Student: The target is a GFA family protein from Xanthomonadaceae: MQANPTAATPLVATCHCGGTRIEVAVPPPELTACNCSFCSKRGGLWTYYPRDQVVVHATLHRASYSSDRMQHVHYHCARCGCSTHSDLLCSWTEDGPDFSQPRVCVNARLFDGLDLSALPVVELDGRNEW

The starting design is a 70-residue minibinder: QSILEEFEEDAKELLEENLDSHERKAALAVLLRKYIKRMKREGVSKEEIKELVKEMIRIFKRMWREYKNQ

How does it sit on the target?

Tutor: Structures and outcomes here are all computed, not measured. The binder's second helix makes most of the contacts: S21 lies against target C36 and G126, H22 against F38 and H74, and K25 and L28 against W92 and W130. From helix 1, E17 forms a salt bridge with target R69. From helix 3, K50 and K54 pair with target D95, while K61 and W64 rest on W130.

Student: What do H22Y and K25F do in helix 2?

Tutor: Predicted affinity is higher, and both are kept. Y22 retains target F38 and H74, adding contact with M70 and a hydrogen bond to H74. F25 meets the same tryptophans as the lysine, and an aromatic ring plausibly suits them better than a charge. Neither substitution can be credited alone.

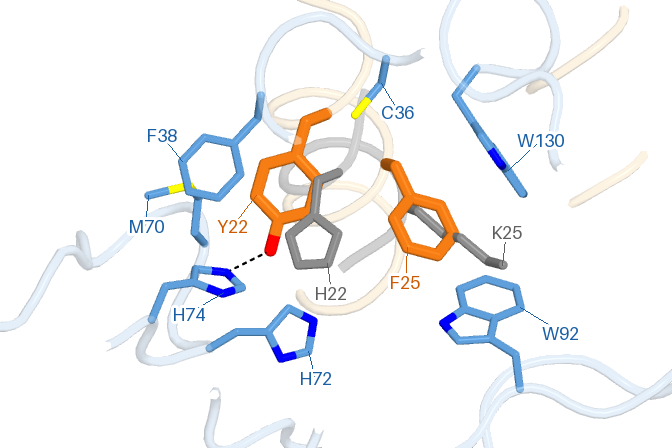
H22Y and K25F, old side chains gray and new ones orange, with target F38, H74, W92 and W130 in blue. The close-ups each come from a single predicted structure, whose polar contacts are dashed; the description keeps to bonds found in a majority of the models.

Student: What about adding S21N, Y22W and L32D?

Tutor: That mutant ranks far lower. N21 loses serine's hydrogen bond to the target G126 backbone, W22 loses the bond to H74, and D32 puts a charge against nonpolar P97. Any of these could contribute.

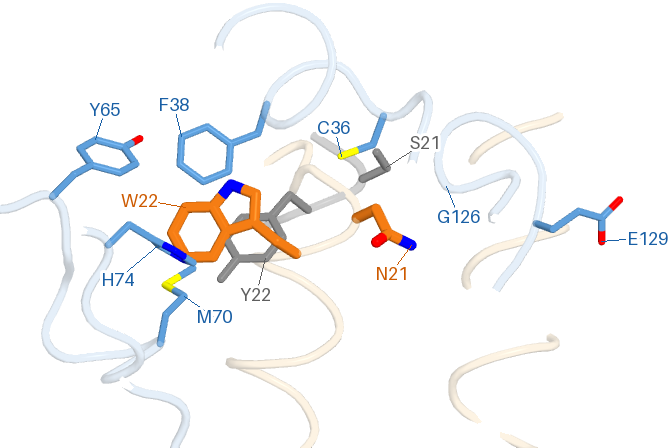
Y22W and S21N beside target F38, Y65, H74 and G126.

Student: And Y22K, A29Y and I36W?

Tutor: Computed binding goes down sharply. K22 has no stable contact where tyrosine held target F38, M70 and H74. Y29 reaches target M70 and H72, and W36 stays on F99, but the binder shifts, perhaps to accommodate the larger rings, and its E17 loses the R69 salt bridge.

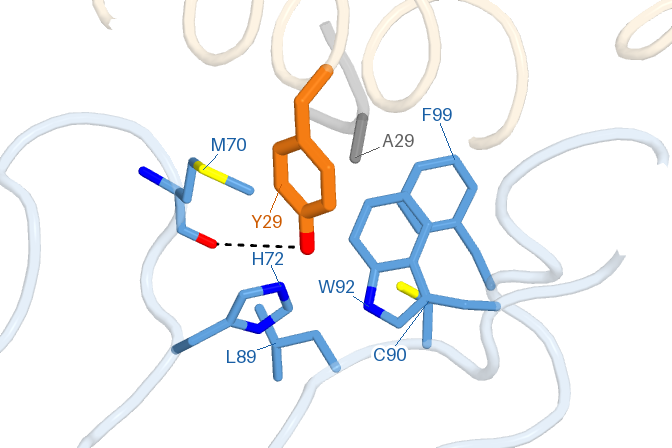
A29Y among target M70, H72, W92 and F99.

Student: How do D20E, A26L and K54R fare?

Tutor: They score below the best design so far. L26 adds target H72 to alanine's M70 contact, R54 preserves the D95 salt bridge, and loop position 20 has no lasting contact either way. The contacts don't explain the drop.

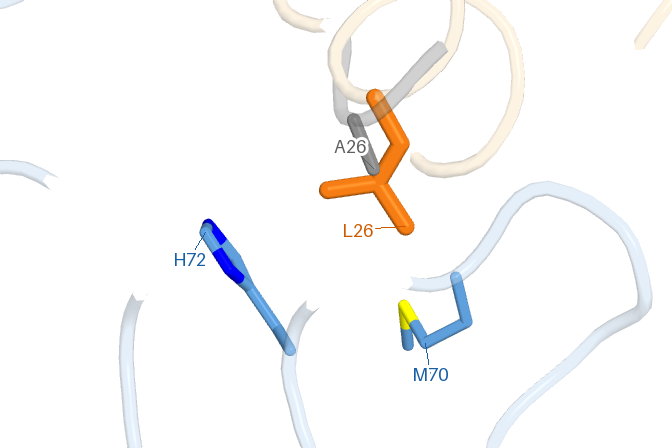
A26L next to target M70 and H72.

Student: And A26M, K54R and F60W?

Tutor: This mutant ranks higher and becomes the best design so far. M26 lies against target R69 and H72, and W60 in helix 3 reaches W130, where phenylalanine had no regular partner. Binder S21 trades its hydrogen bond to G126 for bonds to S37. Since the previous mutant also has K54R, flexible methionine or the larger ring may make the difference, though neither is isolated.

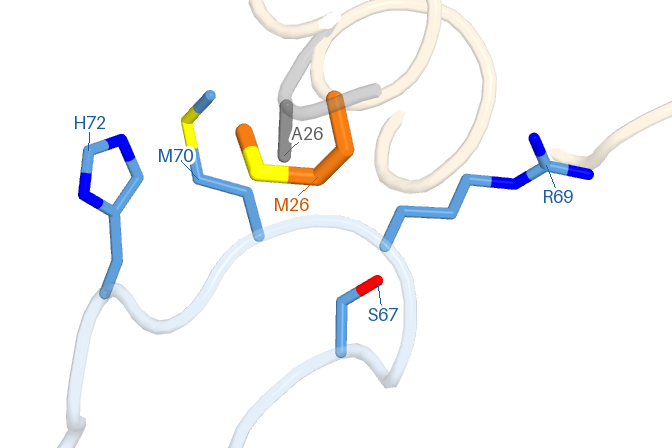
A26M with target S67, R69, M70 and H72.

Student: What happens with K61A and W64Y in helix 3?

Tutor: Predicted affinity is much lower. A61 gives up lysine's salt bridge to target E129 and its contact with W130. Y64 still meets W130, but hydrogen-bonds to that residue's backbone instead of N128's. Together they may loosen the hold on this loop.

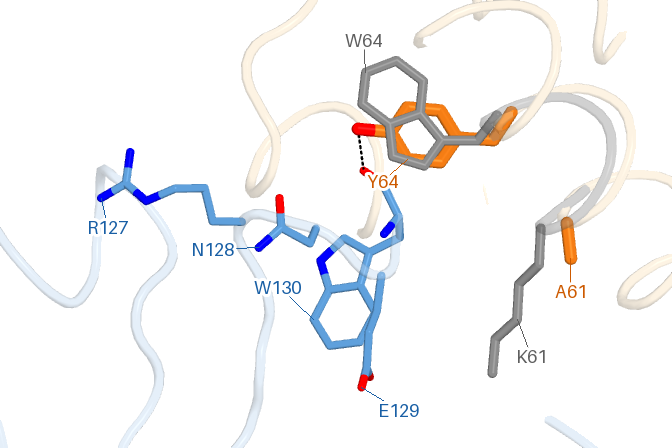
W64Y and K61A near target N128, E129 and W130.

Student: What about S21N, R24Y and L32Y?

Tutor: They are predicted to be very damaging. Binder R24 bonds to the backbone of target R127 and W130, whereas Y24 finds no stable partner. N21 still makes hydrogen bonds and Y32 retains target W92 and P97, so losing arginine's donor groups is one plausible cause.

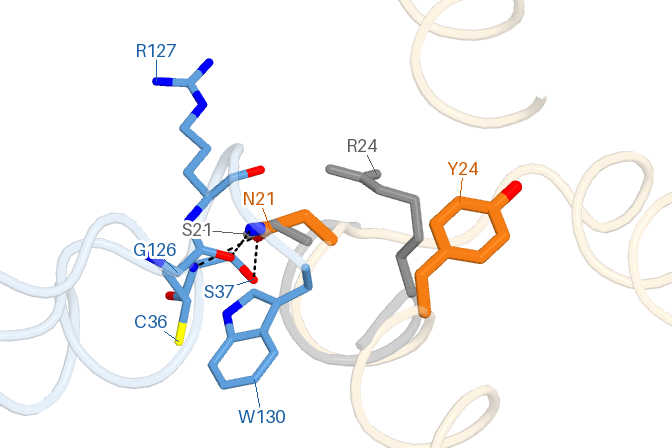
S21N and R24Y by target S37, G126, R127 and W130.

Student: And S21N with Y22I?

Tutor: The pair scores far below the best design so far. Both positions lose their hydrogen bonds to target S37, with N21 bonding to G126 instead. I22 still touches C36 and F38, but has no hydroxyl to offer H74.

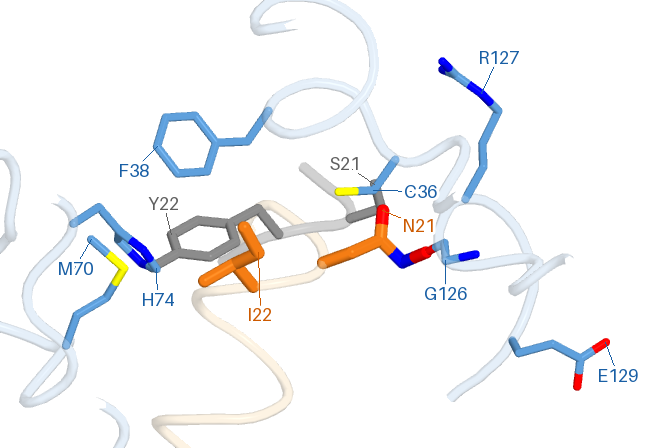
S21N and Y22I with target C36, F38, H74 and G126.

Student: What do A29I, V30A and K68R give?

Tutor: Computed binding goes up, and all three carry forward. I29 extends from target M70 to F99, plausibly filling hydrophobic space that alanine leaves open. A30 largely withdraws from target R69 and M70, and R68 keeps lysine's bond to the N128 backbone. Their separate contributions are unknown.

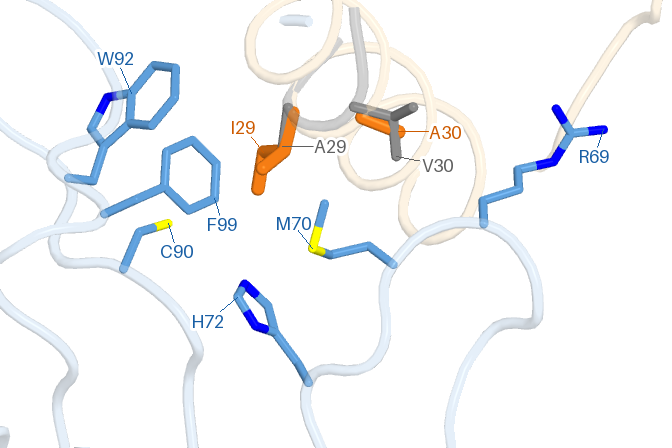
A29I and V30A facing target R69, M70, W92 and F99.

Student: How about N18G, E23D and R33E?

Tutor: The ranking is about the same, so they aren't adopted. The shorter D23 keeps its hydrogen bond to target S67 but loses the R69 salt bridge. E33 keeps F99 and leaves M70, and loop position 18 remains unengaged.

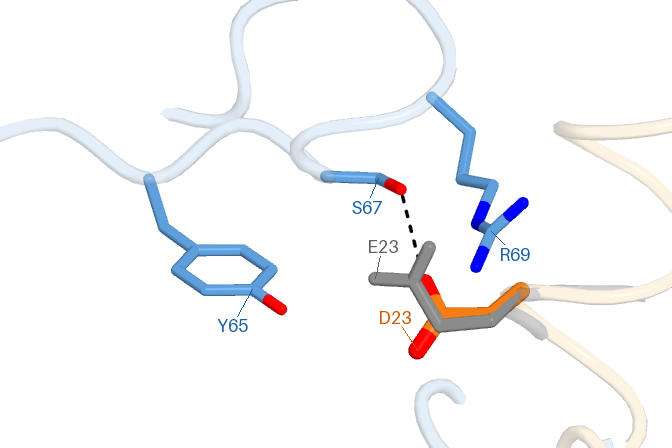
E23D near target Y65, S67 and R69.

Student: And Y22H, R33G and K50N?

Tutor: They are predicted to be tolerated, leaving the best design so far unchanged. H22 keeps target F38 and its backbone bond to S37 but loses H74, G33 only grazes F99, and N50 still meets D95. Tyrosine's extra contacts seem dispensable in this setting.

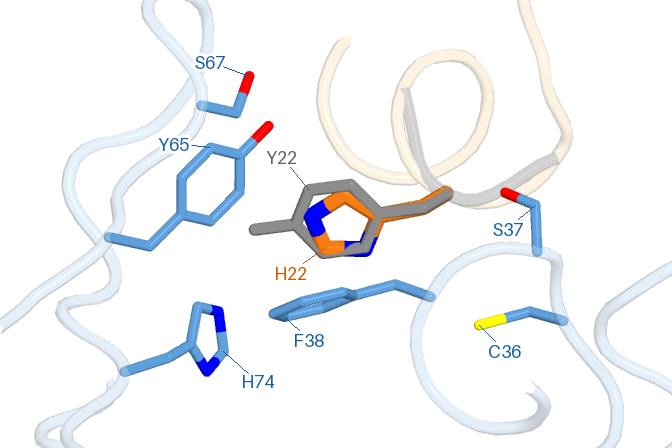
Y22H beside target S37, F38 and H74.

Student: What comes of S21M, Y22N and A30E?

Tutor: Predicted affinity falls a long way. M21 and N22 lose the hydrogen bonds to target S37, and N22 also loses H74. E30 gains a bond to target Q71, apparently too little to compensate.

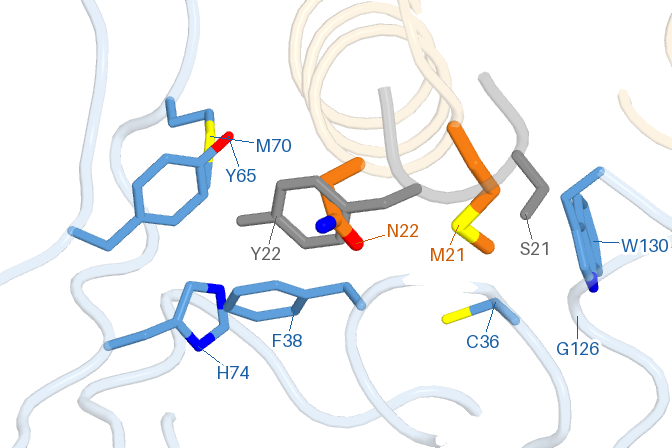
Y22N and S21M with target C36, F38, M70 and G126.

Student: And E17P, S21I and K50Q?

Tutor: This mutant ranks lower. P17 loses the salt bridge to target R69, and proline may also disturb helix 1. I21 only brushes the site where serine bonds to target S37, which suggests a poor fit for a branched, nonpolar side chain. Q50 stays against D95.

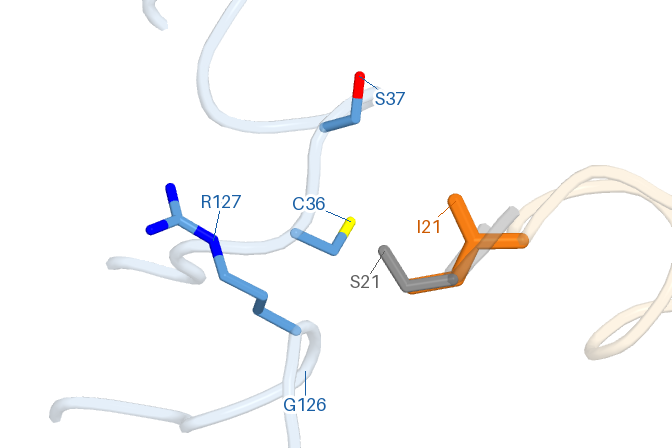
S21I by target C36, S37, G126 and R127.

Student: What about M26Y, R54L and W64M?

Tutor: Computed binding goes down. Y26 touches the same residues as methionine, but L54 cannot form the salt bridge to target D95, and M64 loses tryptophan's bonds to the N128 and W130 backbone. Those polar losses may be the cost.

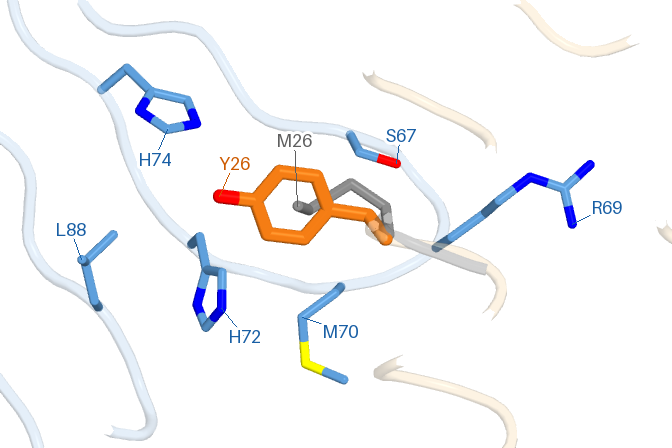
M26Y against target S67, M70 and H72.

Student: How do Y22R and V53L do?

Tutor: They score below the best design so far. R22 reproduces most of tyrosine's contacts, including the bond to target H74, and position 53 stays peripheral. Neighbouring S21 loses its backbone bond to target S37, which may matter, but the cause is unclear.

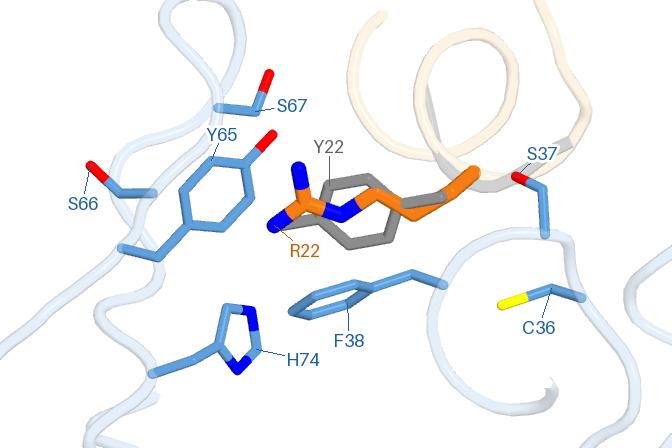
Y22R among target S37, F38, S67 and H74.

Student: And Y22F with K61V?

Tutor: Predicted affinity is essentially unchanged, and neither is kept. F22 lies against target F38 and H74 without the H74 hydrogen bond, and V61 loses the E129 salt bridge. Neither bond looks essential, which casts some suspicion on W64Y in the earlier K61A mutant.

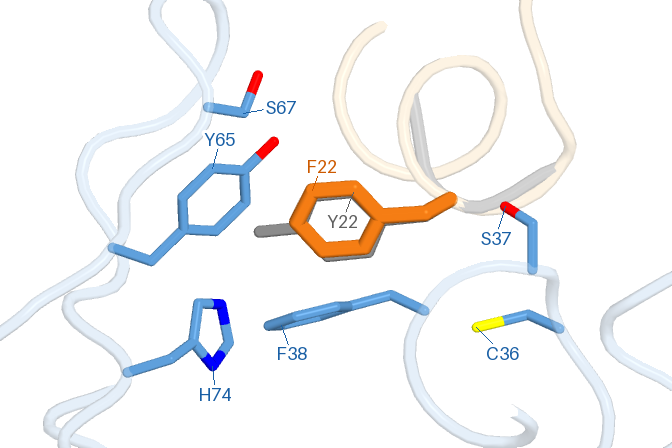
Y22F beside target F38, Y65, S67 and H74.

Student: What of E5D, D20A and E23D?

Tutor: They score about level, so the best design so far stands. Position 5 makes no stable target contact. A20 loses its hydrogen bond to target S37, and D23 loses its bonds to S67 and R69, suggesting these acidic side chains contribute little.

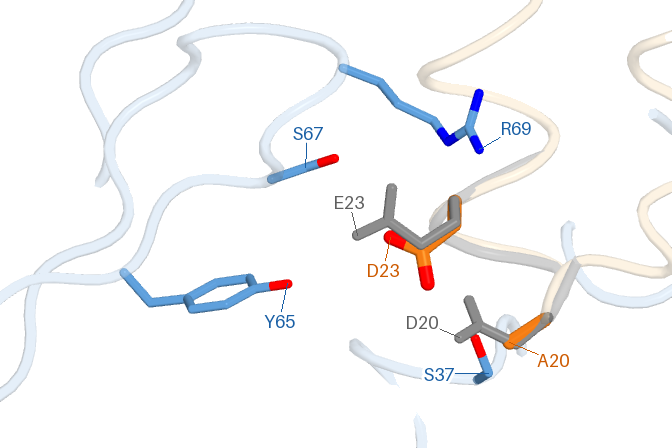
E23D and D20A near target S37, S67 and R69.

Student: And S21H, E23Y and W60M?

Tutor: That mutant ranks far lower. It replaces side chains that engage target S37, R69 and W130, respectively, but its placement is too uncertain to say what the new ones touch.

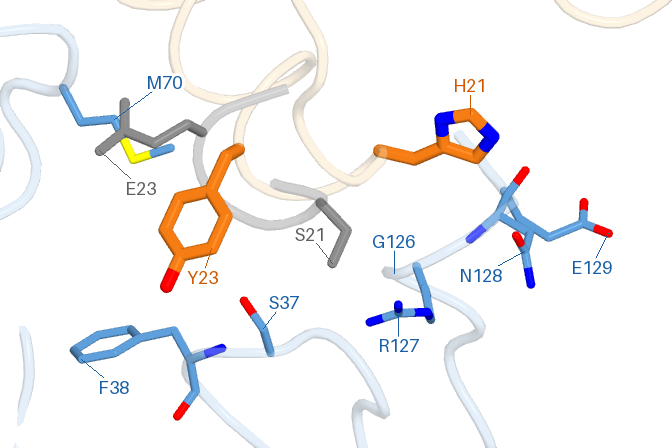
S21H and E23Y with target S37, F38, G126 and R127.

Student: Which design is best overall?

Tutor: The one carrying H22Y, K25F, A26M, A29I, V30A, K54R, F60W and K68R. It ranks far above the start, with a confidently predicted interface: QSILEEFEEDAKELLEENLDSYERFMALIALLRKYIKRMKREGVSKEEIKELVREMIRIWKRMWREYRNQ

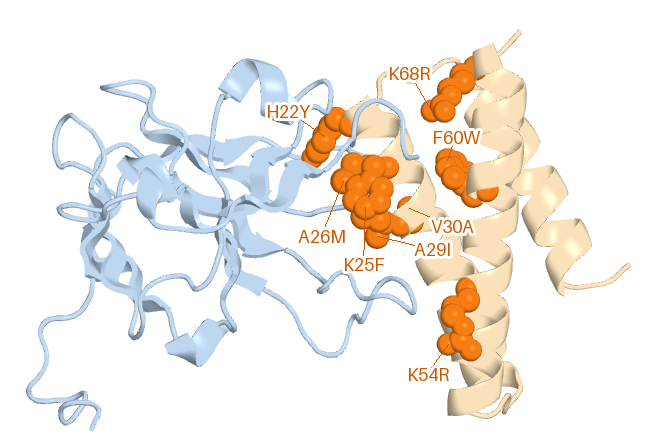
The final complex, with the target pale blue, the binder pale orange and side chains that differ from the start as orange spheres.

Student: So what does this target want from a binder?

Tutor: Substitutions come in groups, so each position's role is an inference. The predictions favor a small polar serine at binder position 21, bonded to target S37; every mutant replacing it ranks lower. At 22 they favor a modest aromatic ring against target F38, whether tyrosine, phenylalanine or histidine. Further along helix 2, they favor hydrophobic F25, M26 and I29 over target M70, H72, W92, F99 and W130. Binder R24 and W64 supply hydrogen bonds to the target backbone between R127 and W130, W60 adds contact with W130, and a positive charge at 54 complements target D95.

Binder positions 20, 23, 33 and 50 look more forgiving. The predictions argue against enlarging residue 21, putting a nonaromatic side chain at 22, crowding helix 2 with large rings at 29 and 36, or replacing the hydrogen-bonding side chains at 24 and 64.